# Nanobody swaps against a bacterial rubredoxin-like domain

The target is a rubredoxin-like domain-containing protein from bacteria.

Target sequence: MDNKFRCKVCGYNYGDYVWGEDGKTPSFEICPCCGTTFGHEDVTIEGIQKKRRDWISGGGKWFVEKERPSNWTMEKQLNEAGIEI

Starting nanobody, numbered sequentially along the chain: QVQLVESGGSLVQPGGSLRLSCAASGRTAGHATIGWFRQAPGKEREFVAAIGLSAGRTNYADSAKGRFTLSRDNTKNTVYLQMNSLKPDDTAVYYCAARFGPPGRRSADEYHYWGQGTQVTVSS

A model of the two together, with the target as the first chain:
């Protein structure tokens, strides 16, 4: 599945390109779920993995709690995004 | 949490101009997308325009294109709506609203934080 609309860290479906249509142009917008800036924490695989570990160990808390869907779980989001748990 | 305050609404003659302001405050305010909506008496809220504060991407409704221009001052987390060539049909209460996500969403139910509104009246 092509996840060009999904945050590389937490798998949140942002609803538009996070790194451009070409996958190479960071938007510098903010994931409301994990707080990643597209173009900062998610530039390298190592950065993605570190931010993800920190986010999971903190309980998968939302950067903007009011944006969290009512039936949301971290496990469901990671699974839908194809991110190994 | 985001708190929003509109200002700048006034009575103007047709053909006139107004600049509305929306000041956003709160810890996450600088990351919000700010949308302008308007509501004329007896009508539903109508999307006017939106701008993302972090990256500056914009989205204009067809009724706003060519006459209304968004700008931002990120040092104040403030969005401005410059309205030119005003017509009586532009008479409405103008609301600013906030969401976290791209500015392409135009439905009022996608916006979770709302200001109190500012009255714009265009009268001959």
């Amino acid at each position: 599945m092509d996840n060009k609309f999904r945050c590389k860290v937490c798998g949140y479906n942002y609803g538009d390109y996070v790194w451009g249509e070409d996958g190479k142009t960071p938007s510098f917008e903010i994931c409301p779920c994990c707080g990643t800036t597209f173009g900062h924490e998610d530039v390298t695989i190592e950065g993605i993995q570190k931010k993800r570990r920190d986010w999971i160990s903190g309980g998968g808390k939302w950067f903007v709690e009011k944006e969290r869907p009512s039936n949301w779980t971290m496990e469901k989001q990671l699974n839908e995004a194809g991110i190994e748990i | 949490q985001v708190q929003l305050v509109e200002s700048g609404g006034s009575l103007v003659q047709p053909g006139g101009s107004l600049r509305l302001s929306c000041a956003a405050s709160g810890r996450t305010a600088g990351h919000a997308t700010i949308g302008w909506f308007r509501q004329a008496p007896g009508k539903e809220r109508e999307f006017v325009a939106a701008i993302g504060l972090s990256a500056g991407r914009t989205n204009y409704a067809d009724s706003a294109k060519g006459r209304f221009t968004l700008s931002r001052d990120n040092t104040k987390n403030t969005v401005y709506l410059q309205m030119n060539s005003l017509k009586p049909d532009d008479t409405a209460v103008y609301y600013c609203a906030a969401r976290f996500g791209p500015p392409g969403r135009r439905s009022a139910d996608e916006y979770h934080y709302w200001g109190q509104g500012t009255q714009v009246t265009v009268s001959s």

All structures and binding changes here are computed predictions, and none is confirmed by measurement.

## Mutant 1

Do F to I at position 100 and G to S at position 104 compromise predicted binding?

They don't; they strengthen it. In the binder's CDR3 loop, I100 keeps phenylalanine's packing on target V64 and E67 and its backbone hydrogen bond to E67, and adds target P32. S104 grazes target G15 and D16, while binder R57 gains a hydrogen bond to the backbone of target Y17. A branched, oily side chain plausibly suits P32 and V64, though either swap could be responsible. This becomes the reference, the best design so far.

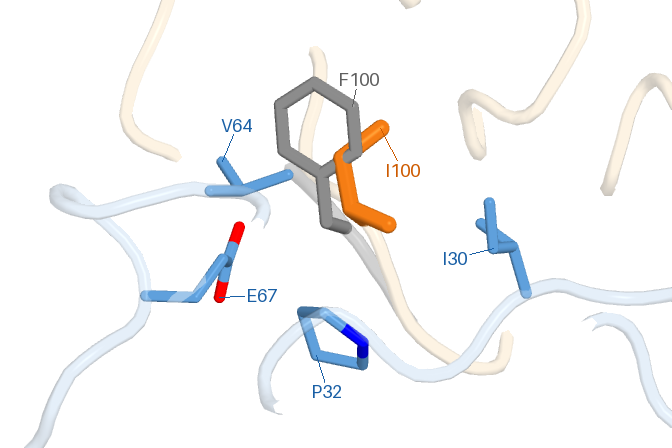
F to I at position 100 near target P32, V64 and E67, with the old side chain gray, the new one orange and target residues blue. Here and below, any dashes link polar atoms that lie close in one sampled model; the text counts only contacts that most of the models share.

## Mutant 2

What is S to A at position 54 likely to do to binding?

Likely enhance it. This CDR2 residue gives up a hydrogen bond to the backbone of target F28 but still rests against target E29. Binder H112 gains a bond to the backbone of target K66. The serine hydroxyl seems dispensable, perhaps because its bond barely repays the cost of shedding water. A54 is carried forward.

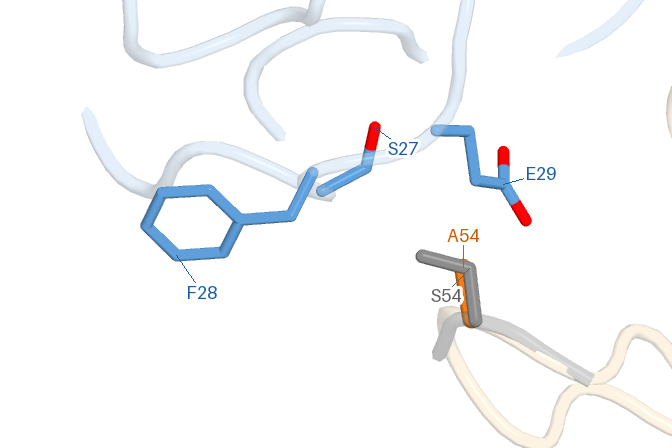
S to A at position 54 beside target F28 and E29.

## Mutant 3

Do G to V at position 101, P to R at position 102 and Y to N at position 113 improve predicted binding?

No, it is far worse, and no reliable complex emerges. In the reference's CDR3, G101 brushes target Y14, P102 lies against target Y14, G15 and D16, and Y113 rests on target K66. Replacing glycine and proline may reshape the loop, but the damage cannot be assigned to one swap. The reference stays.

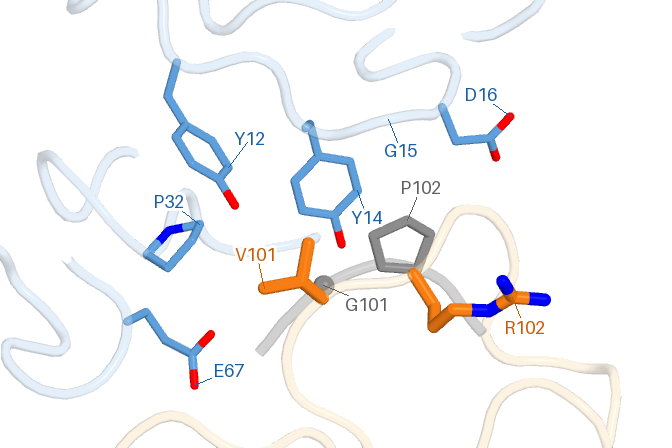
G to V at position 101 and P to R at position 102 near target Y14, G15 and D16.

## Mutant 4

With A to G at position 55, I to Y at position 100 and P to G at position 102, would predicted binding suffer?

Yes, badly. In CDR2, binder positions 54 and 55 lose target E29, which binder L53 takes up. Y100 still meets target P32 and V64 but lacks the backbone bond to E67. G102 trades proline's broad packing for a backbone hydrogen bond with target Y14. The added glycines may leave the loops too floppy. None of these swaps is kept.

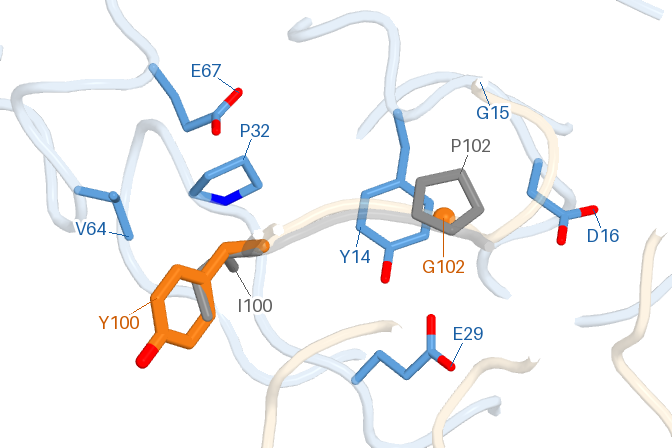
I to Y at position 100 and P to G at position 102 among target Y14, D16, P32 and V64.

## Mutant 5

Are R to V at position 99 and S to D at position 104 predicted to help, hurt or be neutral?

They hurt greatly, leaving no trustworthy docked structure. Valine cannot form binder R99's salt bridge with target E67. Aspartate at 104, where serine grazes target G15, could bring a negative charge close to target D16. Which matters more is unresolved, and the reference stands.

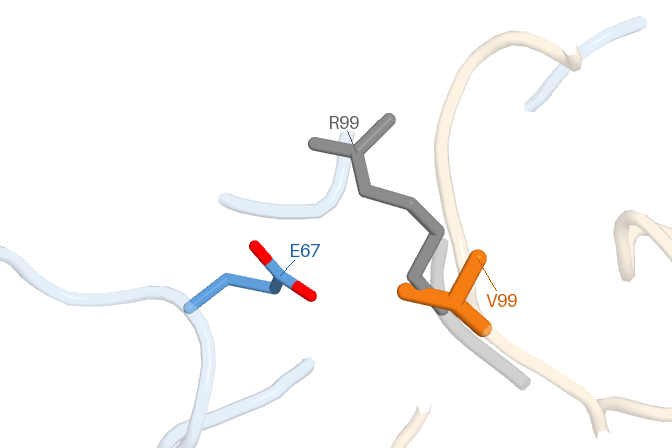
R to V at position 99 beside target E67.

## Mutant 6

What is the expected affinity change for R to K at position 57 with P to G at position 102?

A large decrease, with no dependable binding pose. Binder R57, in CDR2, forms salt bridges with target D16 and E29 and bonds to the Y17 backbone. Lysine keeps the charge but lacks arginine's broad, forked tip, so it may not span those partners. Glycine also removes the proline ring that lies on target Y14 to D16. Both swaps are dropped.

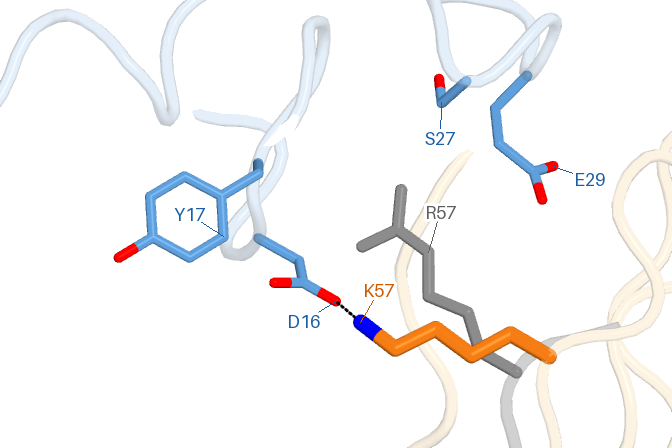
R to K at position 57 near target D16, Y17 and E29.

## Mutant 7

Do I to F at position 100 and E to I at position 110 compromise predicted binding?

No, they strengthen it. The restored phenylalanine lies against target I30, F63 and V64, giving up isoleucine's contact with P32 and backbone bond to E67. I110 only skims target E67, but the swap removes a negative charge near that acid. Binder A54 moves from target E29 to F28, and binder Q1 reaches target F63.

Position 100 has now changed in both directions within improved mutants, so the accompanying swaps may matter as much as its identity. This is the new reference.

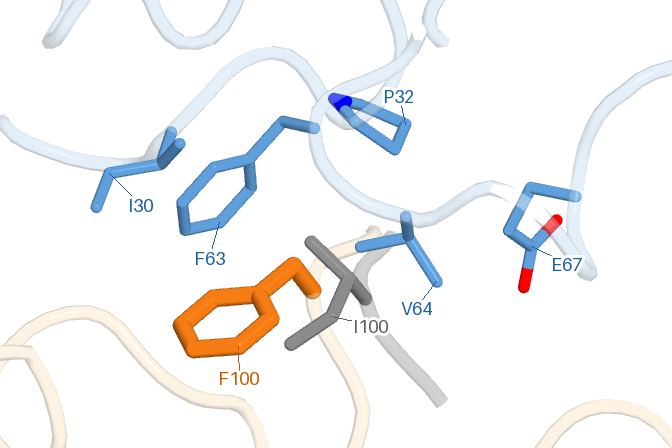
I to F at position 100 among target I30, P32, F63 and V64.

## Mutant 8

What are F to L at position 100 and G to P at position 101 likely to do to binding?

Likely diminish it sharply, and the binder finds no convincing placement. Leucine offers less surface to target I30, F63 and V64. Proline, next to target Y14, restricts the backbone and removes its hydrogen-bond donor. Either could disturb CDR3, and neither is kept.

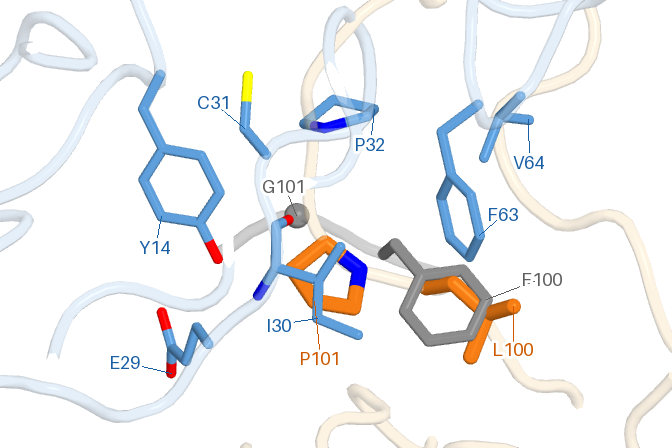
F to L at position 100 and G to P at position 101, laid onto the reference pose near target Y14, I30, F63 and V64.

## Mutant 9

Do T to N at position 28, R to G at position 99 and S to T at position 107 improve predicted binding?

Yes, by a wide margin. In CDR1, N28 keeps threonine's contact with target I30 and adds F63, which binder Q1 leaves. G99 gives up the salt bridge to target E67, and position 107 has no lasting contact before or after. Meanwhile the backbone of binder G101 bonds to target Y14, and binder S104 bonds to target D16.

Glycine may let CDR3 settle against that target loop, though no swap is isolated. The salt bridge from position 99 is evidently not essential. All three swaps enter the reference.

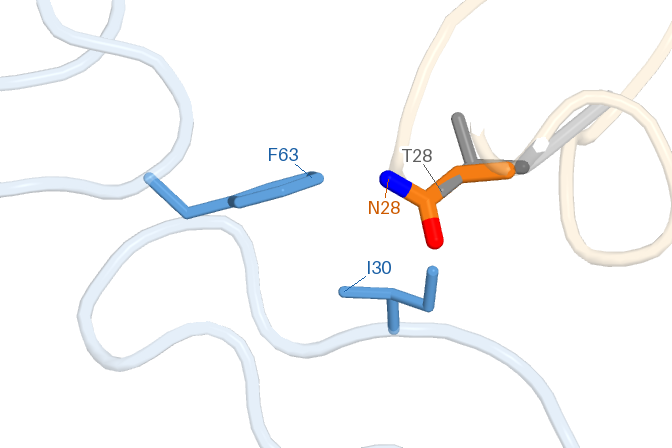
T to N at position 28 beside target I30 and F63.

## Mutant 10

With P to I at position 103 and H to F at position 112, would predicted binding suffer?

Yes, severely. At the end of CDR3, F112 lies against target V64, K66 and E67 but cannot make histidine's hydrogen bond to E67. I103, like the proline, hardly meets the target. Binder R57 also loses target E29 and the Y17 backbone, so the proline may support the interface by holding the loop's shape. The reference is unchanged.

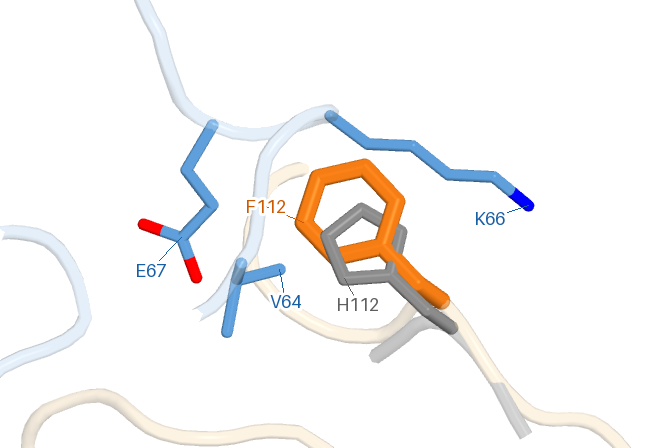
H to F at position 112 beside target V64, K66 and E67.

## Mutant 11

Is R to G at position 57 predicted to help, hurt or be neutral?

It hurts heavily. Glycine makes no lasting contact, so the salt bridges to target D16 and E29 and the bond to the Y17 backbone disappear. As a lone swap, this is direct evidence for the arginine, whose positive charge suits this acidic patch. R57 stays.

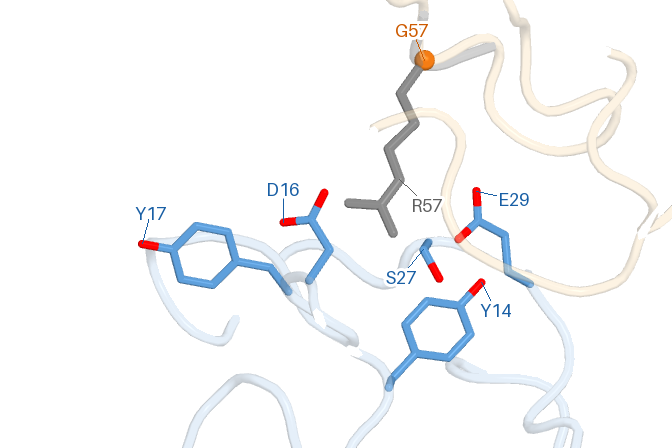
R to G at position 57 near target D16, Y17 and E29.

## Mutant 12

What is the expected affinity change for F to W at position 100?

None to speak of. Tryptophan covers the same target I30, F63 and V64. Binder N28 loses target F63, and binder H112 shifts its packing from target K66 to V64 and E67. The hydrophobic patch appears to accept a larger ring without rewarding it, and the reference keeps F100.

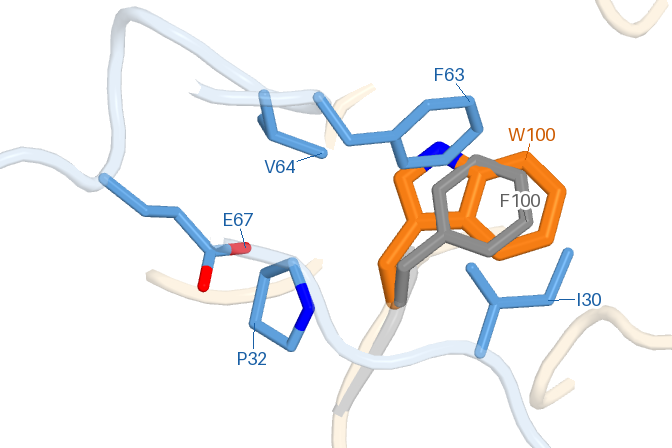
F to W at position 100 against target I30, F63 and V64.

## Mutant 13

Do R to S at position 57 and F to V at position 100 compromise predicted binding?

Yes, drastically, and no credible complex forms. Serine is too short and uncharged to bridge target D16 and E29, and valine probably covers less of target I30, F63 and V64. Given mutant 11, losing the arginine may be explanation enough. Neither swap is kept.

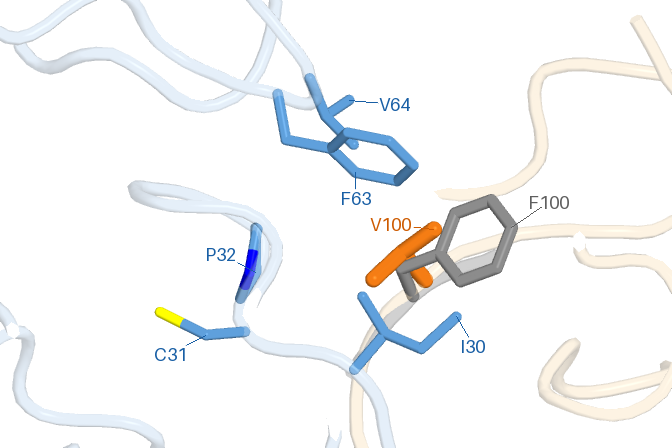
F to V at position 100 near target I30, F63 and V64.

## Mutant 14

What are G to S at position 101 and H to F at position 112 likely to do to binding?

Likely diminish it greatly. S101 loses the backbone bond to target Y14, and F112 touches target K66 and E67 without histidine's hydrogen bond. The binder shifts: F100 and Y113 gain contacts with target E67 and K66 respectively, while N28 leaves target I30, and H31 and A54 lose target F28. The new contacts apparently do not make up for the old ones, and the reference holds.

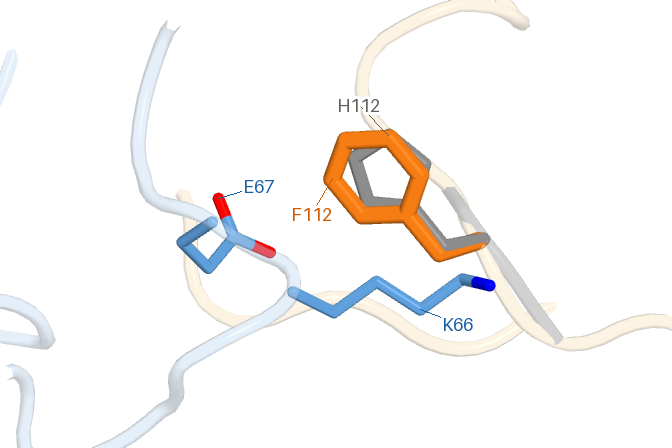
H to F at position 112 beside target K66 and E67, with the old binder laid onto the new pose.

## Mutant 15

Do N to L at position 28, F to Y at position 100 and S to G at position 104 improve predicted binding?

No, it is much worse. L28, though oilier, loses target I30 and F63. Y100 retains only target V64, perhaps because its hydroxyl suits the hydrophobic patch poorly. G104 cannot make serine's bond to target D16, and the bonds from binder R57 to target Y17 and binder G101 to target Y14 also go. With losses so widespread, no single swap takes the blame. All are discarded.

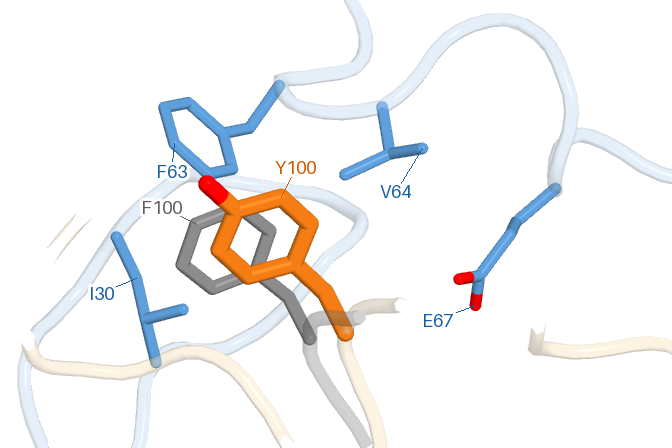
F to Y at position 100 near target I30, F63 and V64.

## Mutant 16

With R to F at position 57, F to I at position 100 and P to N at position 102, would predicted binding suffer?

Yes, greatly, with no reliable pose. Phenylalanine cannot pair with target D16 and E29, and asparagine removes the ring resting on target Y14 and D16. Isoleucine replaces the aromatic on target I30, F63 and V64, but it served in earlier references, so the other swaps are likelier causes. The reference remains.

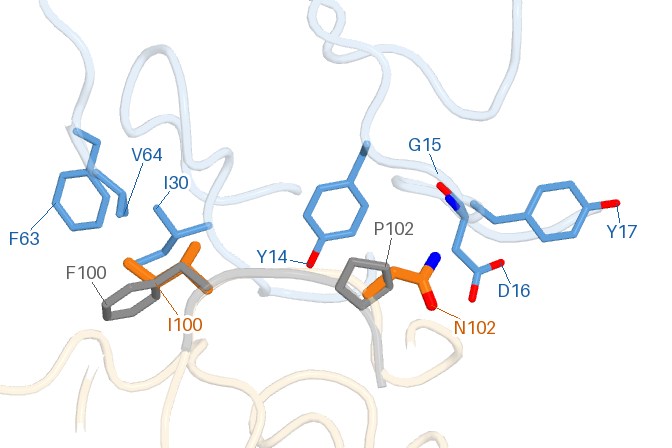
F to I at position 100 and P to N at position 102, laid onto the reference pose near target Y14, D16, I30 and F63.

## Mutant 17

Are A to L at position 54 and S to N at position 104 predicted to help, hurt or be neutral?

They hurt a great deal. L54 touches target F28 as alanine does. N104 replaces serine's hydrogen bond to target D16 with one to the G15 backbone, while packing on D16. These modest contact changes do not explain so large a drop, although both new side chains are bulkier. Neither is kept.

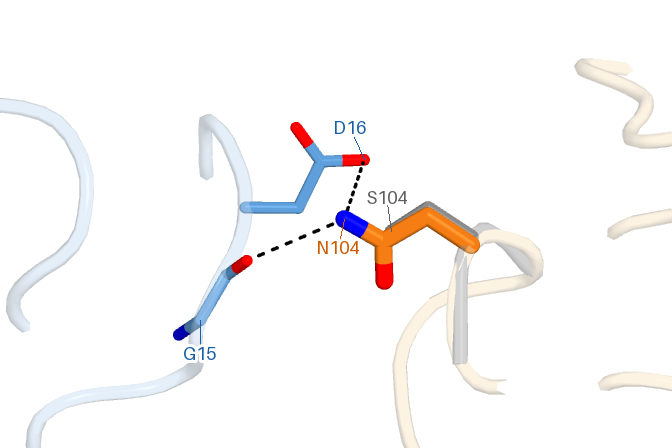
S to N at position 104 beside target G15 and D16.

## Mutant 18

What is the expected affinity change for F to L at position 100 with G to S at position 101?

A large decrease. L100 still meets target I30, F63 and V64, and takes over the backbone bond to target Y14 as S101 bonds to target E67 instead. Binder S104 loses its bond to target D16, and binder N28 loses target F63. A side chain at 101 may rearrange the loop, though leucine could contribute too. The reference stays.

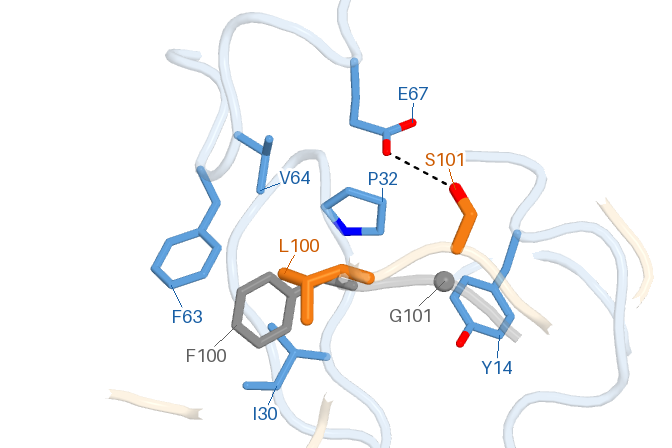
F to L at position 100 and G to S at position 101 among target Y14, I30, F63 and E67.

## What does this target want from a binder?

The best design is mutant 9, predicted to bind far better than the start and with a confidently modelled interface. It carries N28, A54, G99, S104, T107 and I110, with position 100 back at phenylalanine.

Final sequence: QVQLVESGGSLVQPGGSLRLSCAASGRNAGHATIGWFRQAPGKEREFVAAIGLAAGRTNYADSAKGRFTLSRDNTKNTVYLQMNSLKPDDTAVYYCAAGFGPPSRRTADIYHYWGQGTQVTVSS

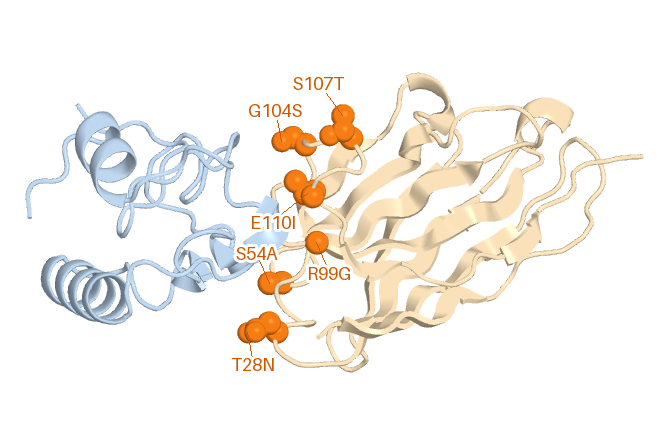
The final complex, with the target pale blue, the binder pale orange and side chains that differ from the start as orange spheres.

The predictions most clearly favor arginine at binder position 57, bridging target D16 and E29 and bonding to the Y17 backbone. At position 100 they favor a hydrophobic side chain on target I30, F63 and V64: phenylalanine and tryptophan do about equally well, and isoleucine works in an earlier setting.

Along the target's Y14 to D16 loop, they favor binder G101 for its backbone bond, P102 for packing and a small hydrogen-bonding serine at 104. Binder H112 supplies a polar ring that rests on target K66 and bonds to E67. Binder N28 and H31 cover target I30, with H31 also touching T37 and bonding to the backbone of F28, against which the small binder A54 sits.

Above all, the predictions argue against replacing binder R57. They also disfavor a side chain at 101, loss of the prolines at 102 and 103, tyrosine or leucine at 100, phenylalanine at 112, and more bulk at 54 or 104. Those warnings are less certain, because each comes from mutants that combine swaps.